The target was a bacterial thioesterase. Its site combined an exposed strand with neighbouring loops and the start of a helix.

Target sequence: MKAFYHHEFVVPLEAIDRNGHVNNVAYVQWMQDVAVAHATSVGCTAETQALGATWVARSHQITYLRPAFGGDRLRLTTWITTLRKARSTRQYKFLRLSDDTVLATGATDWVFVDAVSHRPRTIPASVSGCFELVPAAENL

Starting minibinder, 80 residues: MTPREQVRAIVESTDDMEPKLNLDKANAYANGFALKVTLFPDPARGIVRAEGKFFDKNGKLLVYHKLKFKNGILQKFRFV

Structure prediction before any mutation:
């Protein structure tokens, strides 16, 4: 099972703000979408639901480095660096394919919680076993 | 609330982030600097706290902002 999940797309016009750049929050939406796609592809989404649990974000971090423009072809890559107790850290990298420019990076700190009470729950092996982790020293 | 719904709530409450963060981003692009934004959602209260850190091209921290949004409306803004 690959530790990295890749999603390639063309920046749609609706993501462009009045300054001609991708707006700040479009990155957060794309991060969420790819995180869900990755988790679903490895069976984490279904298992979490079966356990009566869900994931809540404690924080989202975005580092904006270079502008993205409408029509740019991007590769969004995501991976998980830690998965212990009730917490997981997910990383993201936005690459423009035409010139290999890193446009932005991101991280999300997730908490595994009971779906009803929202109290933290220890991540069981059936969930943590879905992922192959990438140590922080080997980040893209 | 699912992880997707929680992120959607954050996006909707910060869709047009406070103009000073947008200005810092524009300055980062113009000067080869970096803007790092961290969002701390509290959807049960309709609150998002945010931190904006603006770095020069050598990684020196130039500006540090703290913000609080409630239901998408800026309540507090401060320099650190």
């Amino acid at each position: 099972m690959k530790a990295f999940y890749h999603h390639e797309f063309v920046v749609p016009l609706e993501a462009i703000d009045r300054n001609g750049h991708v707006n700040n929050v479009a990155y957060v939406q794309w991060m969420q979408d790819v995180a869900v796609a990755h988790a679903t592809s490895v069976g984490c989404t279904a298992e979490t639901q079966a356990l009566g649990a869900t994931w809540v974000a404690r924080s989202h971090q975005i580092t904006y480095l270079r502008p993205a423009f409408g029509g740019d072809r991007l590769r969004l890559t995501t991976w998980i660096t830690t998965l212990r107790k009730a917490r997981s850290t997910r990383q993201y990298k936005f690459l423009r394919l035409s010139d290999d420019t890193v446009l932005a990076t991101g991280a999300t700190d997730w908490v595994f919680v009971d779906a009803v009470s929202h109290r933290p729950r220890t991540i069981p092996a059936s969930v943590s076993g879905c992922f192959e982790l990438v140590p922080a020293a080997e980040n893209l | 609330m699912t992880p997707r719904e929680q992120v959607r709530a954050i996006v909707e409450s910060t869709d047009d982030m406070e103009p000073k963060l947008n200005l810092d981003k524009a300055n980062a692009y113009a000067n080869g600097f970096a803007l790092k934004v961290t969002l701390f959602p509290d959807p049960a209260r309709g609150i998002v706290r945010a931190e904006g850190k603006f770095f020069d091209k050598n990684g020196k921290l130039l500006v540090y902002h703290k913000l609080k949004f409630k239901n998408g409306i800026l309540q507090k803004f401060r320099f650190v």

All structures and binding effects described here were predicted, and none was measured. At the start, the binder's first strand paired with target His60, Ile62 and Tyr64. Its second helix lay against target Asn24 and Tyr64 through Pro67, and its first reached target Gln32 and Asp33. Each variant was compared with the parent, the best design up to that point.

## Variant 1

When L23Q went into the binder, predicted affinity rose sharply. Leu23, in the second helix, had made no steady contact, and Gln23 only grazed target Asn19. Elsewhere, binder Glu18 gained hydrogen bonds to target Asn23 and Asn24, while binder Arg4, Val11 and Met17 lost contacts. The benefit may therefore have been indirect, arising from how the helices settled. This variant became the parent.

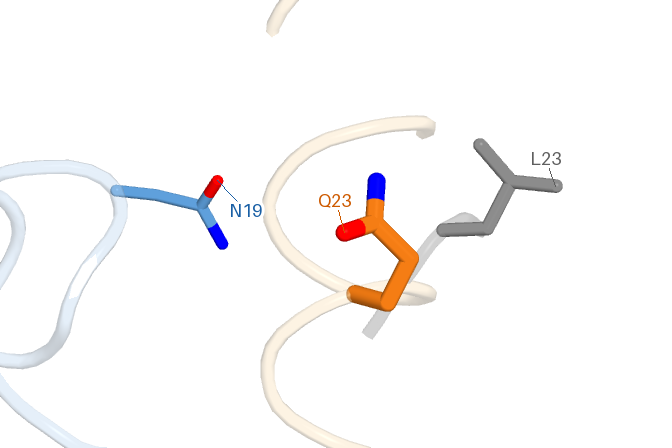
L23Q near target Asn19, with the old side chain gray, the new one orange and target residues blue. Each close-up shows one of several predicted models, with close polar atoms joined by dashes; the text follows the consensus of the predictions, so the two can differ.

## Variant 2

In this binder, L21I, Q23I, K36R and T38I greatly reduced predicted binding. On the binder's strand, Arg36 gained a hydrogen bond to target Thr63, but Ile38 lacked the hydroxyl that had bonded to target Gln61. In its second helix, Ile21 drew back from target Asn24 and binder Glu18 lost its hydrogen bonds. No single mutation could be blamed.

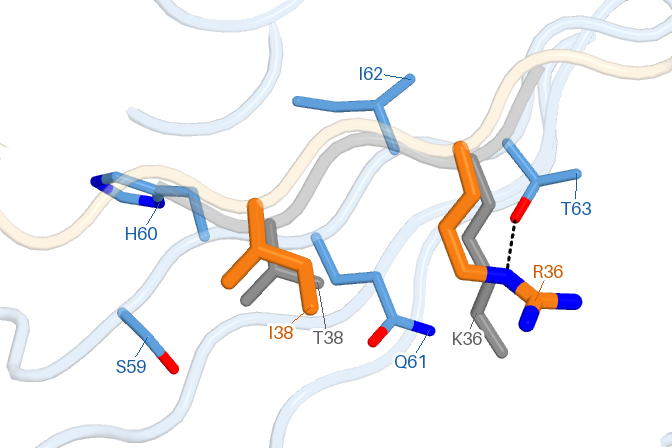
K36R and T38I beside target Ser59 through Thr63.

## Variant 3

K25T probably made a much worse binder, according to the prediction. Binder Lys25 had reached from the second helix to form a salt bridge with target Asp17 and a hydrogen bond to the target Val22 backbone. Threonine bonded to target Asn24 instead, apparently a poor substitute for a long, charged side chain.

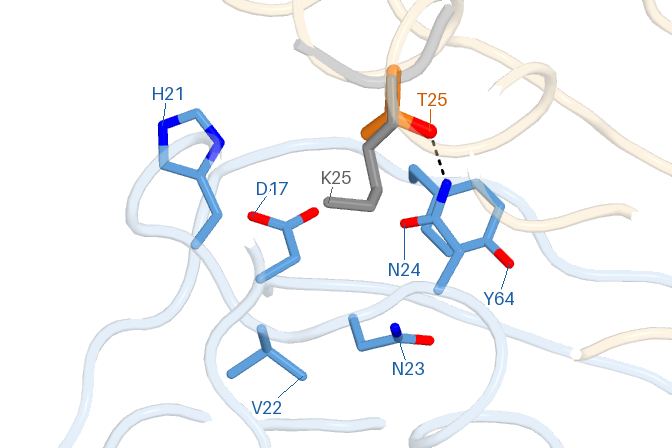
K25T among target Asp17, Val22, Asn24 and Tyr64.

## Variant 4

With V7Q, Y29I, A34L and T38S in the binder, predicted affinity fell steeply. Binder Tyr29, in the second helix, had covered target His21 and Tyr64 through Pro67, whereas isoleucine reached only Pro67. Binder Ser38 lost the bond to target Gln61. New contacts from binder Gln7 to target Gln32 and binder Leu34 to target Leu65 evidently did not compensate.

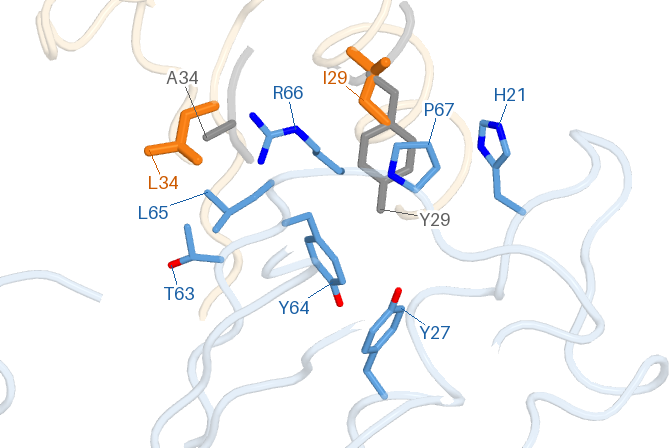
Y29I and A34L near target His21 and Thr63 through Pro67.

## Variant 5

Here, L35I reduced predicted binding. Both residues paired with the backbone of target Tyr64 and rested against that residue, so the contacts did not explain the loss. Isoleucine branches closer to the backbone and may have fitted this strand position less comfortably.

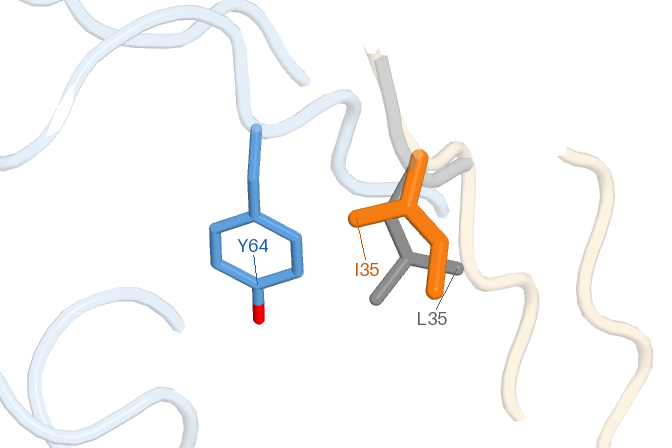
L35I beside target Tyr64.

## Variant 6

The prediction for D15P, P19H, F40S and N58D was a better binder. Binder His19 leaned on target Arg18, where proline had made no steady contact, and binder Gln23 gained a hydrogen bond to target Asn19. Binder Ser40 gave up packing against target Ser59, while binder loop positions 15 and 58 stayed off the interface. Closer engagement of the target loop may have helped, though no mutation was tested alone. All four were carried forward in the new parent.

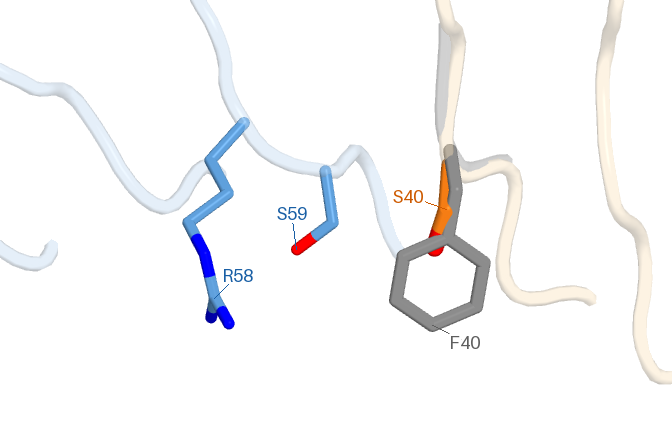
F40S beside target Arg58 and Ser59.

## Variant 7

Once K20S, Q23L, S40F and K60S were introduced, predicted affinity dropped sharply. Binder Leu23 could not hydrogen-bond to target Asn19, while binder Phe40 regained contact with target Ser59. Binder Glu18 and Asn22 each lost part of their hold. Neither replaced lysine had steadily touched the target, and the cause remained unclear.

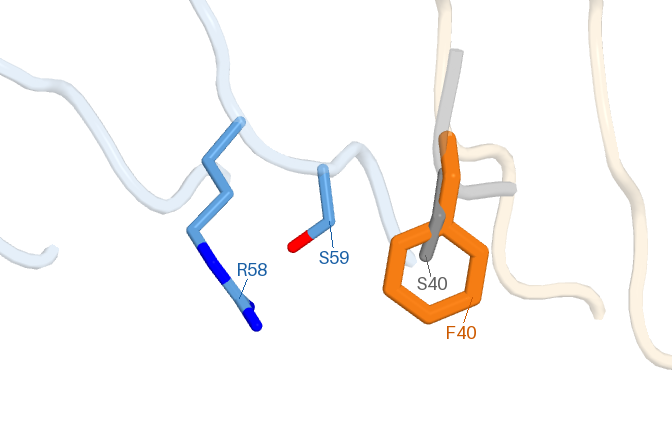
S40F beside target Arg58 and Ser59.

## Variant 8

On its own, Y29V greatly weakened modelled binding. Valine still met target His21 and Pro67 but no longer reached Tyr64, Leu65 or Arg66. This target patch seemed to need a broad ring, which a small hydrophobic side chain could not replace.

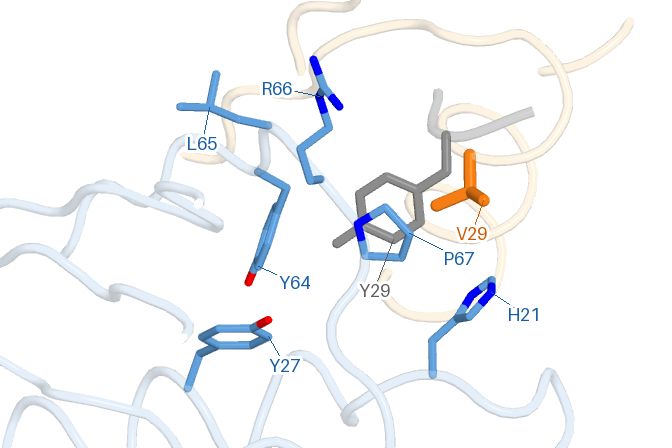
Y29V facing target His21 and Tyr64 through Pro67.

## Variant 9

L21K, N22Y, A26E and L35S were predicted to give a far worse binder. No reliable pose emerged, leaving the new contacts unknown. In the parent, binder Asn22 had hydrogen-bonded to target Asn23 and Asn24, while binder Leu21, Ala26 and Leu35 had rested on target Asn24, Asn19 and Tyr64, respectively. Disturbing helix and strand together plausibly removed too much support.

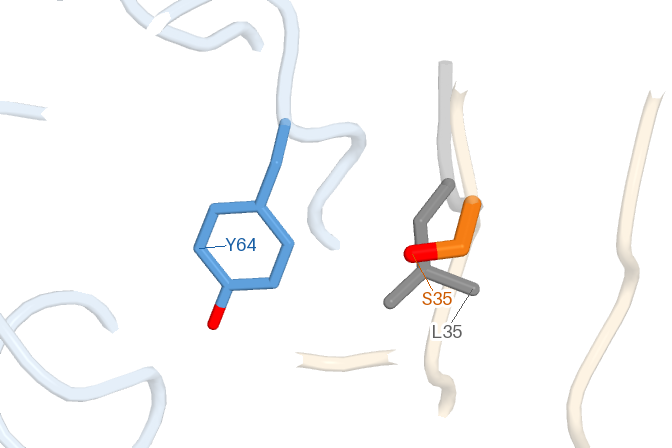
L35S beside target Tyr64.

## Variant 10

When S40K went in, predicted affinity held about level. Like serine, lysine at this binder strand position only brushed target Arg58 and Ser59, which suggested little involvement in the interface. The parent was kept.

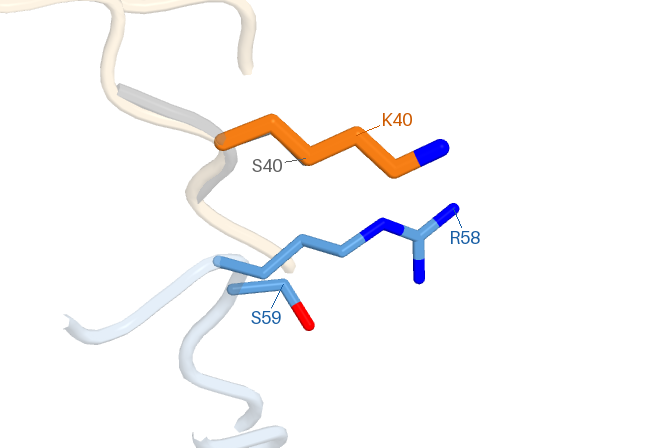
S40K beside target Arg58 and Ser59.

## Variant 11

Together, N22Q, K25L, L35F and T38S cut predicted binding severely. Binder Gln22 lost the hydrogen bonds of the shorter asparagine, and uncharged Leu25 lost the salt bridge to target Asp17. The bonds from binder positions 18 and 38 also disappeared, although Phe35 kept its contacts with target Tyr64. The dismantled polar network was the likeliest cause.

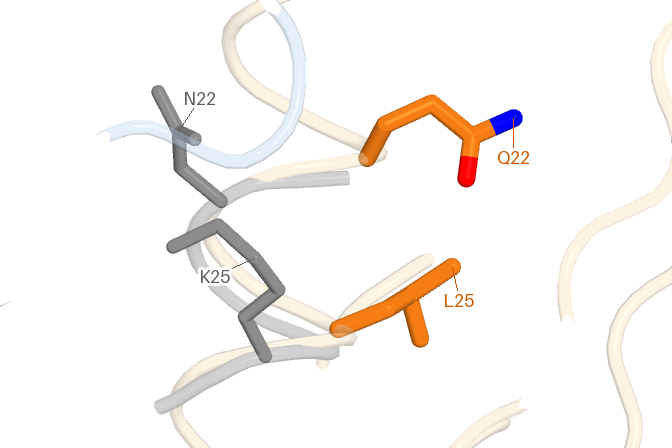
N22Q and K25L, with the old binder laid onto the new pose and no target residue close enough to draw.

## Variant 12

P15D, Q23L, F33L and L35F were computed to be roughly neutral and were not retained. Binder Phe35 preserved backbone pairing and packing with target Tyr64, while binder loop positions 15 and 33 remained peripheral. Binder Leu23 lost the bond to target Asn19, so glutamine appeared dispensable in this combination despite its earlier benefit.

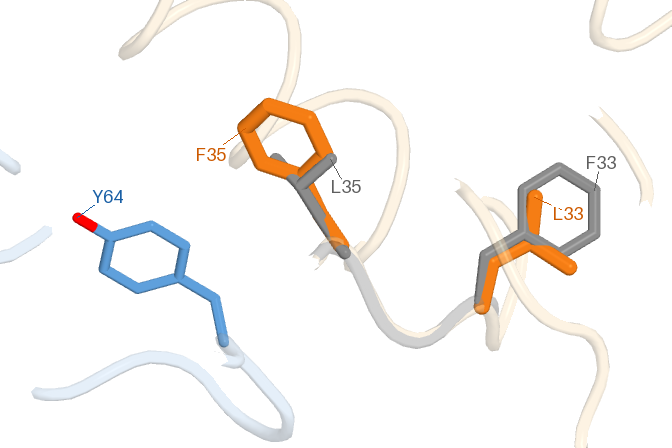
L35F and F33L near target Tyr64.

## Variant 13

With E18D in the binder, expected affinity fell steeply. Aspartate kept the charge and still contacted target Asn24 and Val25, but it no longer reached target Asn23. Binder Asn22 lost its bond to that residue too. Side-chain length therefore seemed to matter at this second-helix position.

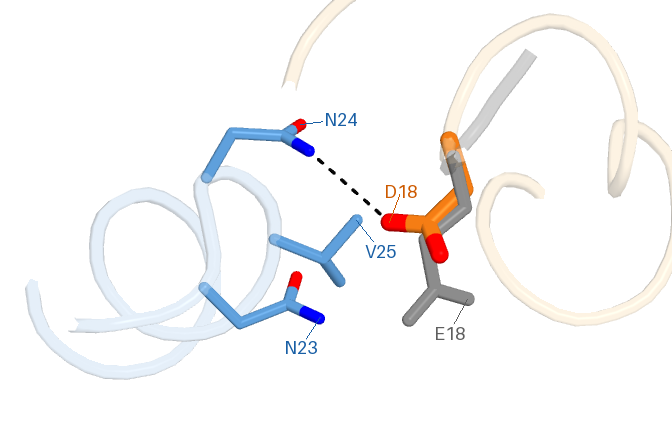
E18D beside target Asn23, Asn24 and Val25.

## Variant 14

In this binder, Q23K, K25F, Y29N and K36R greatly reduced predicted binding, and the pose shifted. Binder Phe25 took over much of the patch vacated by Tyr29 but gave up lysine's bonds to target Asp17 and Val22. Binder Asn29 touched only target Pro67, and binder Lys23 lost target Asn19. A hydrogen bond from binder Arg36 to target Thr63 again appeared insufficient to offset the losses.

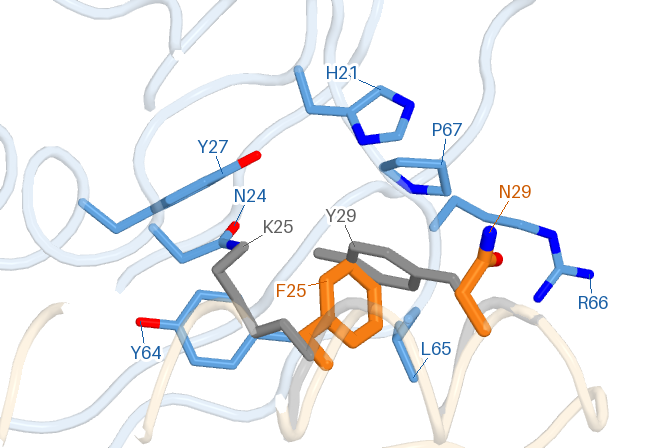
K25F and Y29N near target His21, Asn24 and Tyr64 through Pro67.

## Variant 15

E18A, Y29H, L35M and L39Y gave what was predicted to be a much poorer binder. Binder Ala18 lost glutamate's hydrogen bonds, binder His29 missed target His21, and the salt bridge from binder Lys25 broke. On the binder's strand, Met35 kept its contacts and Tyr39 added others with target Val25, Val28, Ile62 and Tyr64. The losses along the helix apparently outweighed those gains.

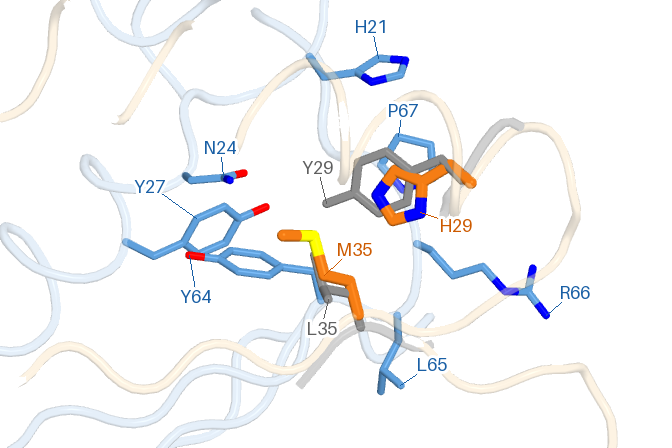
Y29H and L35M near target His21 and Tyr64 through Pro67.

## Variant 16

When H19E, Q23L, S40F and F54Y went in, predicted affinity stayed about the same, and the parent remained. Binder Glu19 formed a salt bridge with target Arg18 and binder Phe40 met target Ser59, perhaps balancing the lost bond to target Asn19. Binder Tyr54 made no steady contact. Q23L and S40F had also appeared in variant 7, so that loss probably depended on the accompanying mutations.

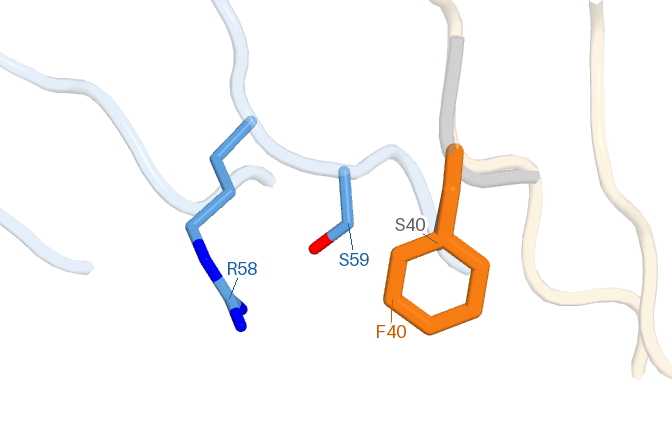
S40F near target Arg58 and Ser59.

## What the predictions favored

The best design was variant 6, which carried L23Q, D15P, P19H, F40S and N58D and was predicted to bind far better than the start.

Final sequence: MTPREQVRAIVESTPDMEHKLNQDKANAYANGFALKVTLSPDPARGIVRAEGKFFDKDGKLLVYHKLKFKNGILQKFRFV

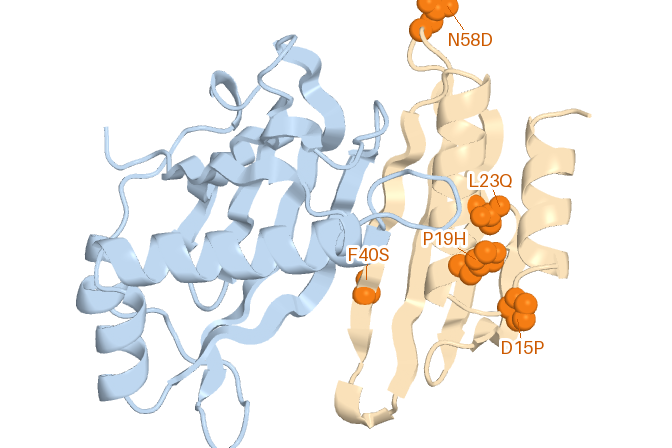
The final complex, with the target pale blue, the binder pale orange and side chains that differ from the start as orange spheres.

The predictions favored a binder helix with polar side chains of the right reach: Glu18 and probably Asn22 for target Asn23 and Asn24, and binder Lys25 for target Asp17 and Val22. Next to them, the broad ring of binder Tyr29 covered target His21 and Tyr64 through Pro67. Binder Gln23 helped, though not in every combination.

Binder residues 35, 37 and 39 paired with the target strand through their backbones. Leucine suited binder position 35, with phenylalanine tolerated in one combination, and only threonine among the residues tried at 38 bonded to target Gln61. Binder positions 19 and 40 appeared more permissive. The predictions disfavored shortening binder residues 18, 25 or 29, placing isoleucine at 35, and trading the helix's polar network for extra contacts elsewhere.